Mutating a minibinder against an exonuclease domain-containing protein

The target was an exonuclease domain-containing protein from Alphaproteobacteria.

Target sequence, possibly a single domain: MTGKNIVTLMALDFEASSLSVESWPIEIGISWIEGNQVQTWSSLIRPASVWNRADWSKQSEAVHGISMSDLETAPTVEDVAQQLMPKIEGFILVSDAPRLETNWLSRLLGAARWAPSAITVEDYDAVSFAHFDGLALDFLYEKLERMRVPHRAGADSARLASGWLKALQVREQQKSG

Starting minibinder: DFFDEADEDDAEFLEELLEELEEDIGNPDLIDLSEYKSYGEFKDDVRPKRILYYLVRRWFRRR

Structure prediction before any mutation:
């Protein structure tokens, strides 16, 4: 393993207004491993004026529990981007739905008028299979299966990083034995 | 566990399964998202297929 590659992985998750092609991000969450702990940062996102507010799914709202009124007092897209960008520096962003998450990340950063960048979001399963095998990989997916999915961006991203942390712990136990 | 016990007699079945999974998850931009009620429903449908896909690929890698 090239140094501590697993510690440079960052789980990314969004909640969105809908699943339509016009959907926009309403919450972002990122999680990463420091030492033996998962760290998480998340934020609601005040809708940008350029986004179509009518593109709002009641079915999605029933799942994530975030109302439009919650969003009206949330940090602006500029504030979110200013907090987000220093935190992701040096990390590989990873998601369990990378194409949708790349789209919502692009809409966030575009609305915040950040310079276009080639930020890629890697697939969680592909990354996990590349870094782990055997019991470590088996316990990674067992951990994910047992954890509840709260459908909030911070907690959902933390769940993904917890799978990696479990795999690391199992791998370390195998070295001790 | 099926994958621990699968052998060369199972390889043709696993090759067909791999091809089917690649069609189902290979390009998510081509998936019709209008049939899902929520993002979570979509992820719940895709995730077990992705896990199975990597288990099949792992089996072939270990042969």
């Amino acid at each position: 393993m090239t140094g501590k590659n697993i510690v440079t992985l960052m789980a990314l998750d969004f909640e969105a207004s809908s699943l339509s092609v016009e959907s926009w991000p309403i919450e972002i969450g990122i999680s990463w491993i420091e030492g033996n702990q998962v760290q998480t940062w998340s934020s609601l996102i005040r809708p940008a004026s350029v986004w179509n507010r009518a593109d709002w799914s009641k079915q999605s709202e029933a799942v994530h529990g975030i109302s439009m009124s919650d969003l009206e007092t949330a940090p602006t897209v500029e504030d979110v981007a200013q907090q987000l960008m220093p935190k992701i520096e040096g990390f590989i962003l990873v998601s369990d739905a990378p194409r949708l998450e790349t789209n919502w990340l692009s809409r966030l950063l575009g609305a915040a008028r950040w310079a276009p960048s080639a930020i890629t979001v890697e697939d969680y399963d592909a990354v996990s299979f590349a870094h782990f095998d055997g019991l470590a990989l088996d316990f990674l997916y067992e951990k994910l299966e047992r954890m509840r999915v709260p459908h909030r961006a911070g907690a959902d991203s933390a769940r993904l990083a917890s799978g990696w942390l479990k795999a690391l712990q199992v791998r370390e136990q195998q070295k001790s034995g | 566990d099926f994958f621990d016990e699968a052998d060369e007699d199972d390889a043709e079945f696993l090759e067909e399964l791999l091809e089917e999974l690649e069609e189902d998850i290979g390009n998510p931009d081509l998936i019709d998202l209008s049939e899902y009620k929520s993002y979570g429903e979509f992820k719940d449908d895709v995730r077990p297929k992705r896990i199975l896909y990597y288990l099949v690929r792992r089996w072939f890698r270990r042969r």

Every structure and outcome here was computed, with no binding measurements behind it.

The opening round tried Y39T, in the binder's second helix, and predicted affinity fell. The tyrosine had nestled among target residues L19, A97, L100 and W104 while hydrogen bonding to E101. With threonine, the binder could not be placed reliably. A short side chain probably could not fill that largely hydrophobic site or reach the glutamate.

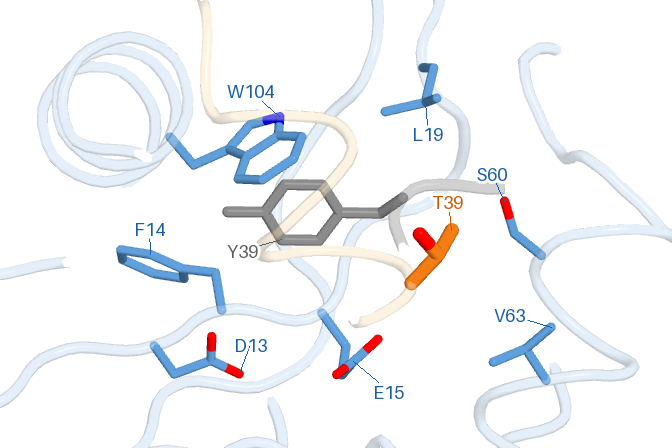
Y39T overlaid on the parent's pose, with the old side chain gray, the new one orange and target residues, including L19 and W104, blue. In every panel, a dashed line is a polar contact in that particular model; only those that persist from model to model count as bonds in the text.

R47D, further along that helix, came out behind in the prediction. The arginine had been close to target R159, so an acid might have turned repulsion into attraction. Instead, the variant had no dependable binding pose, leaving no contacts to explain the loss.

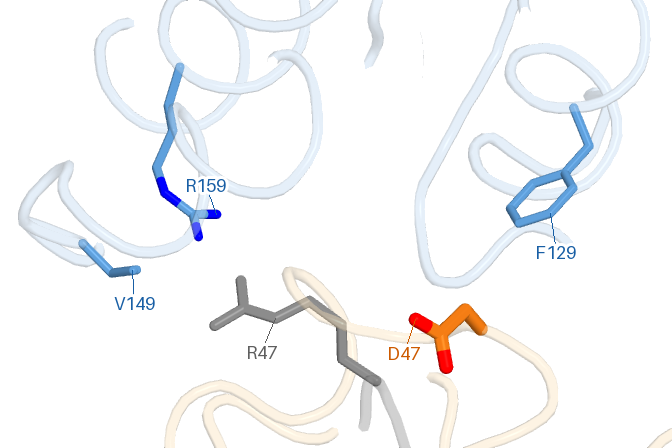
R47D overlaid on the parent's pose, with target F129, V149 and R159.

Y36M, in the binder's loop, was expected to hurt. The tyrosine had only grazed target L19, yet methionine left the binder's placement uncertain. Perhaps the ring helped shape the loop itself.

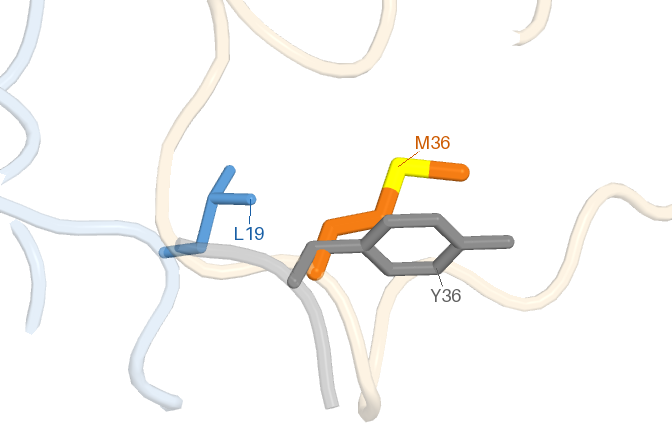
Y36M beside target L19.

With I51Y, in the second helix, predicted affinity rose sharply. Isoleucine had scarcely reached target Y141, whereas tyrosine lay against Y141, E142 and E145. A longer, aromatic side chain with a polar tip plausibly suited this mix of ring and acids. Elsewhere, binder K43 traded a salt bridge with target D96 for one with E15, and binder P28 gained a backbone hydrogen bond to target R99. This variant became the parent.

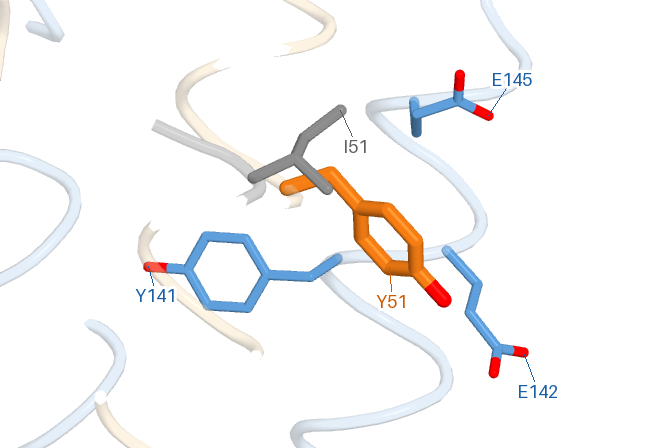
I51Y with target Y141, E142 and E145, the old binder overlaid on the new pose.

G26F, in the first helix, came out ahead in the prediction. Glycine had made no lasting contact, but phenylalanine rested against target D123. Binder F42 also met target L100, and binder R47 met target V149. Binder K43 recovered its bridge to target D96 while losing those to E15 and D156. Added surface may have helped, as may replacing a flexible glycine in a helix. The parent now carried G26F and I51Y.

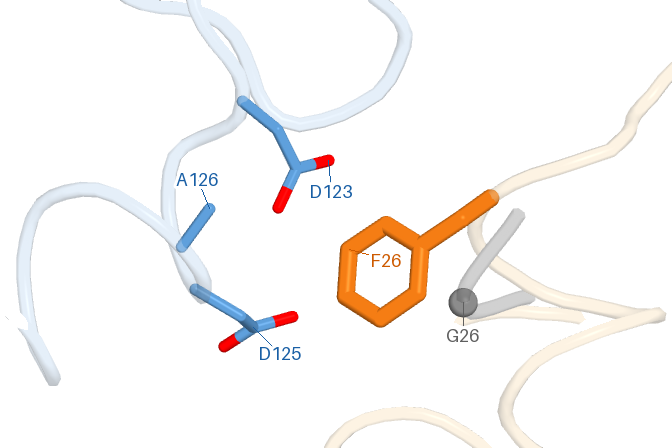
G26F with target D123, D125 and A126.

The loop mutation S38A was expected to hurt badly. Serine had touched target Q59 and S60, while alanine touched S60 and V63. Further away, target D123 lost its contact with binder F26 and its salt bridge with binder R50. The missing hydroxyl may have mattered to how the whole binder was seated.

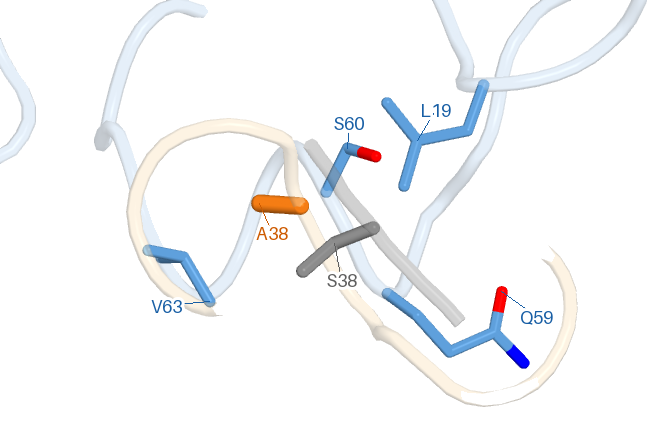
S38A with target L19, Q59, S60 and V63.

Predicted affinity dropped steeply with R50Q, in the second helix. The arginine had formed salt bridges with target D123 and D125 and a hydrogen bond to the backbone of D96. Glutamine is shorter and neutral, probably a poor match for this acidic patch, and no convincing pose emerged.

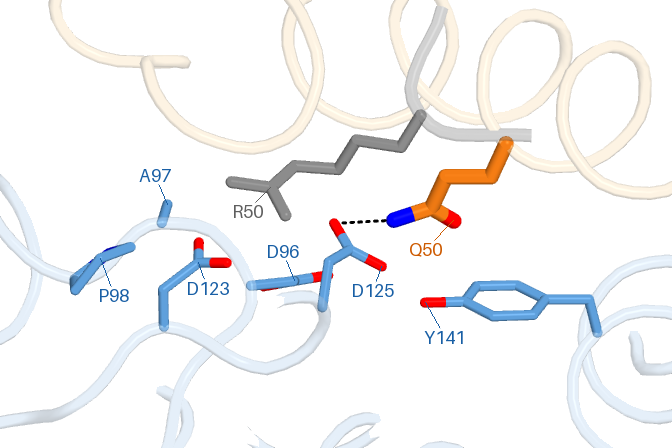
R50Q near target D96, D123 and D125.

K37I, in the loop, finished far behind the parent in the prediction. Both residues made a backbone hydrogen bond to target S57 and leaned on Q59, so the contacts did not explain the result. A branched, oily side chain might have fitted the loop less comfortably.

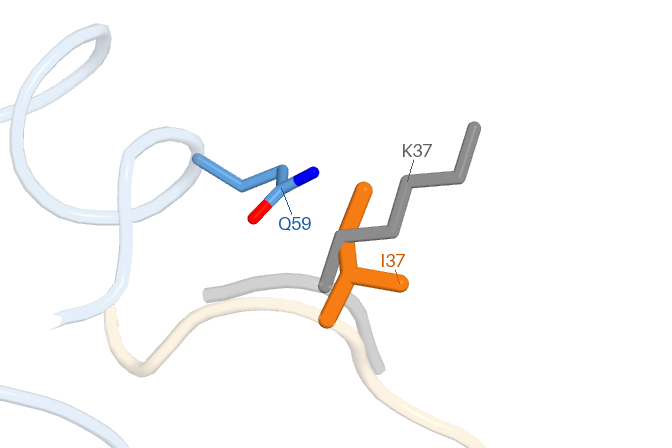
K37I beside target Q59.

The next round, D44Q in the second helix, lowered predicted affinity. Aspartate had hydrogen bonded to target H151, which glutamine merely brushed. The short carboxylate apparently had the better reach or charge for that histidine.

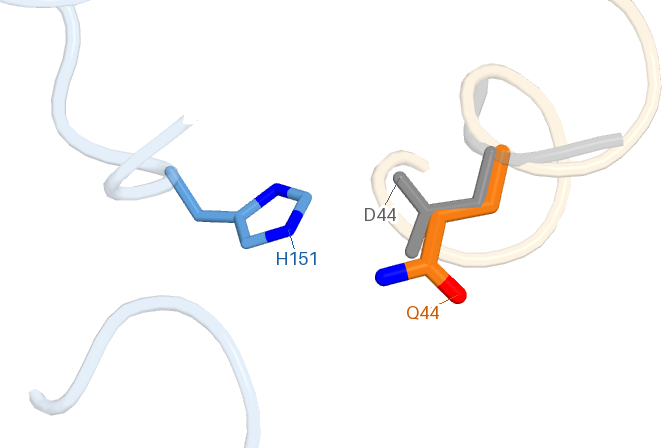
D44Q beside target H151.

Y36R brought a large fall in predicted affinity. The loop tyrosine's faint contact with target L19 disappeared, and its neighbours changed partners: binder S34 picked up target L19, while binder P28 and K37 stopped resting against target R99 and Q59, respectively. Together with Y36M, this suggested that the ring helped organize the loop despite contributing little direct contact.

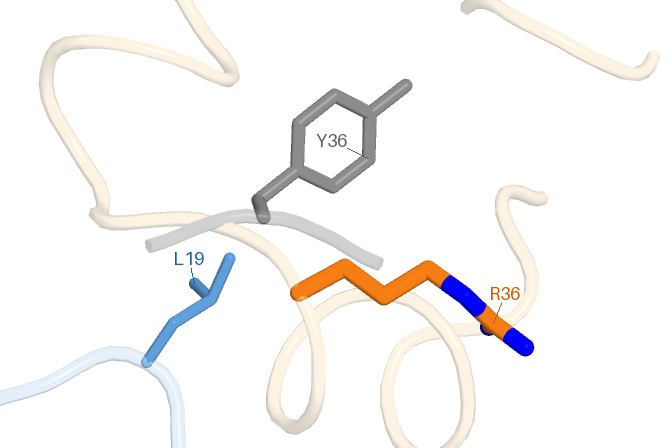
Y36R beside target L19.

R50A came out far behind in the prediction. Alanine only skimmed target D125 and Y141, giving up the arginine's salt bridges and its hydrogen bond to the target backbone. A new contact between binder F26 and target A126 did not compensate. With both neutral replacements faring so poorly, this helix position seemed to need length and positive charge.

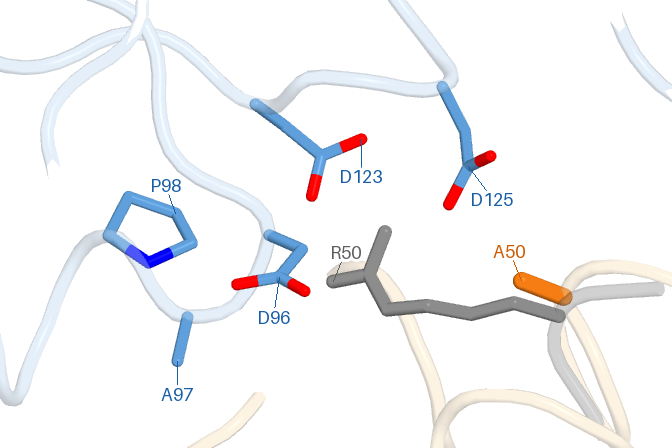
R50A near target D96, D123 and D125.

G40H, early in the second helix, was expected to hurt considerably. Glycine had sat just within reach of target V63 and H151. Histidine pressed against both and hydrogen bonded to target E15, but the bond between binder D44 and target H151 was lost. The ring may have crowded a close approach, costing more than its new contacts returned.

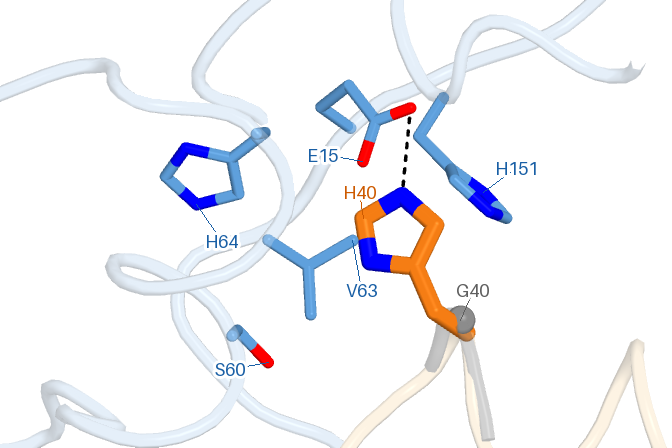
G40H with target E15, V63 and H151.

Y39K sent predicted affinity far down. Lysine made salt bridges with target D13 and E101, hydrogen bonded to the backbone of F14 and still touched W104. However, it lacked the tyrosine's contacts with target L19, A97 and L100. As with threonine, the likely problem was the missing ring, whose hydrophobic surface charge pairing could not replace.

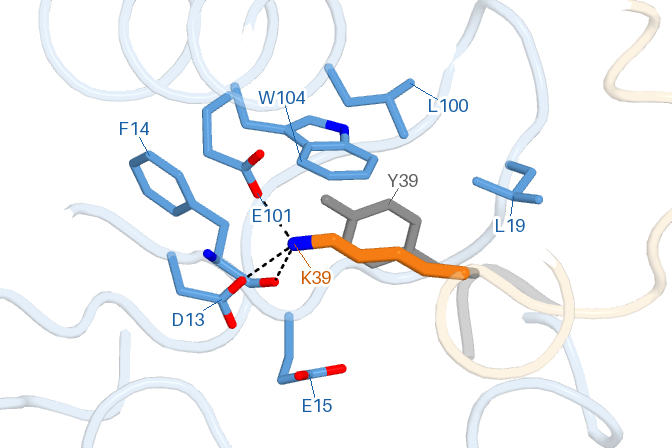
Y39K among target D13, F14, L19, L100, E101 and W104.

F26R, in the first helix, trailed the parent by a wide margin in the prediction. Arginine kept the contact with target D123 and added a salt bridge to it. Meanwhile, binder R50 lost its packing against target D125, and binder Y53 shifted from target F129 to D125. Another arginine may have disturbed an acidic patch that binder R50 already served.

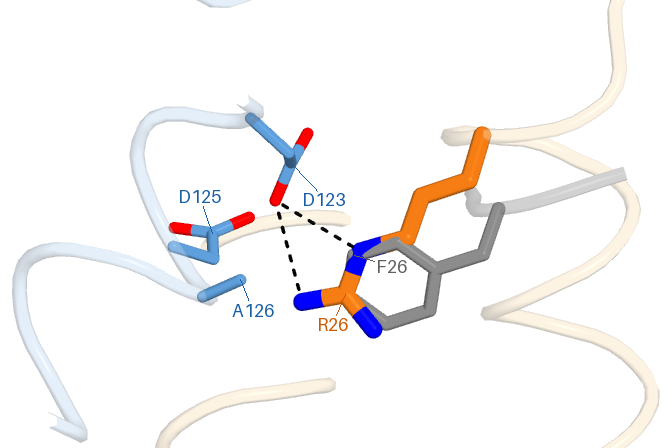
F26R with target D123, D125 and A126.

Predicted affinity fell heavily with Y54V, in the second helix. Tyrosine had lain against target F129, D138 and Y141, hydrogen bonding to D138. Valine still touched D138 and Y141 but lost F129 and the hydrogen bond, and contacts shifted as far away as the binder's loop. The site seemed to favor a ring for its aromatics and a hydroxyl for its acid.

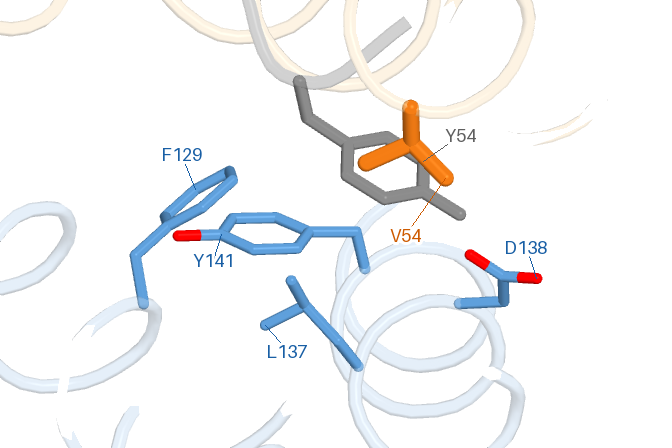
Y54V with target F129, L137, D138 and Y141.

S38T left predicted affinity essentially unchanged, and the parent was retained. Threonine preserved the loop's contacts from this position to target Q59 and S60 and added V63, though binder K37 lost touch with target Q59. Alanine had also reached V63 and fared much worse, which pointed to the hydroxyl as the useful feature.

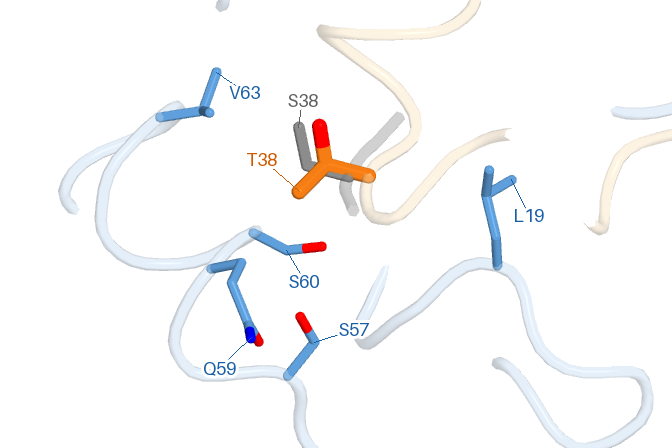
S38T with target S57, Q59, S60 and V63.

V46M, in the second helix, was expected to help and was kept. Neither valine nor methionine made a persistent contact with the target, although binder Y53 gained one with target D125. Methionine generally suits helices better than valine and may have adjusted the binder's internal packing, but the contacts alone did not establish a cause.

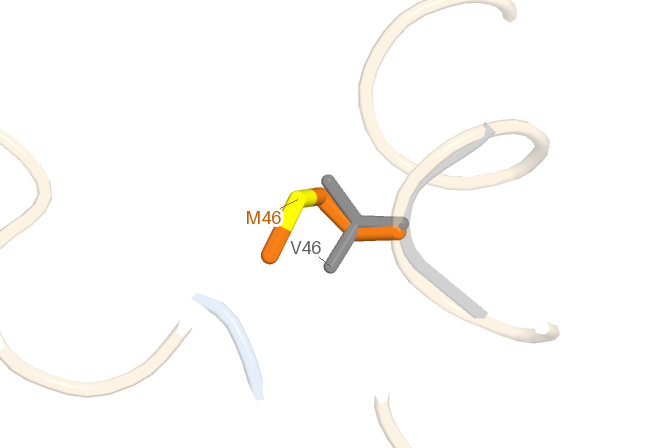
V46M, with no target residue close enough to draw.

The best design overall combined G26F, V46M and I51Y. It came out far ahead of the starting binder in the prediction, with a confidently modelled interface.

Final sequence: DFFDEADEDDAEFLEELLEELEEDIFNPDLIDLSEYKSYGEFKDDMRPKRYLYYLVRRWFRRR

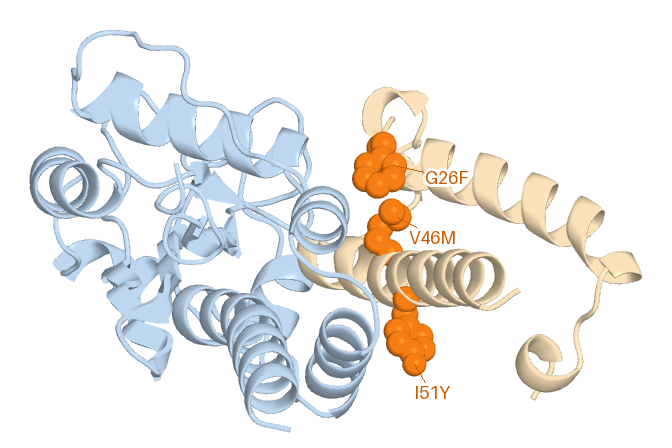
The final complex, with the target pale blue, the binder pale orange and the side chains of G26F, V46M and I51Y as orange spheres.

Against this target, the predictions favored a second helix bearing tyrosines and well-placed charges. Binder Y39 filled the site around target L100, E101 and W104, while binder Y51 and Y54 covered the aromatic and acidic surface around target F129, D138, Y141 and E145. A long, positive side chain at binder position 50 suited target D123 and D125, and aspartate at 44 suited target H151. Binder K43 and D29 also formed salt bridges, though neither was tested by mutation.

Around that core, the predictions preferred a binder with phenylalanine at 26, tyrosine at 36, lysine at 37, a small hydroxyl-bearing residue at 38, glycine at 40, methionine at 46 and arginine at 47. They argued against shortening the anchoring side chains, adding bulk at 40, reversing a charge merely because a like charge lay nearby, or trading an aromatic ring for a salt bridge.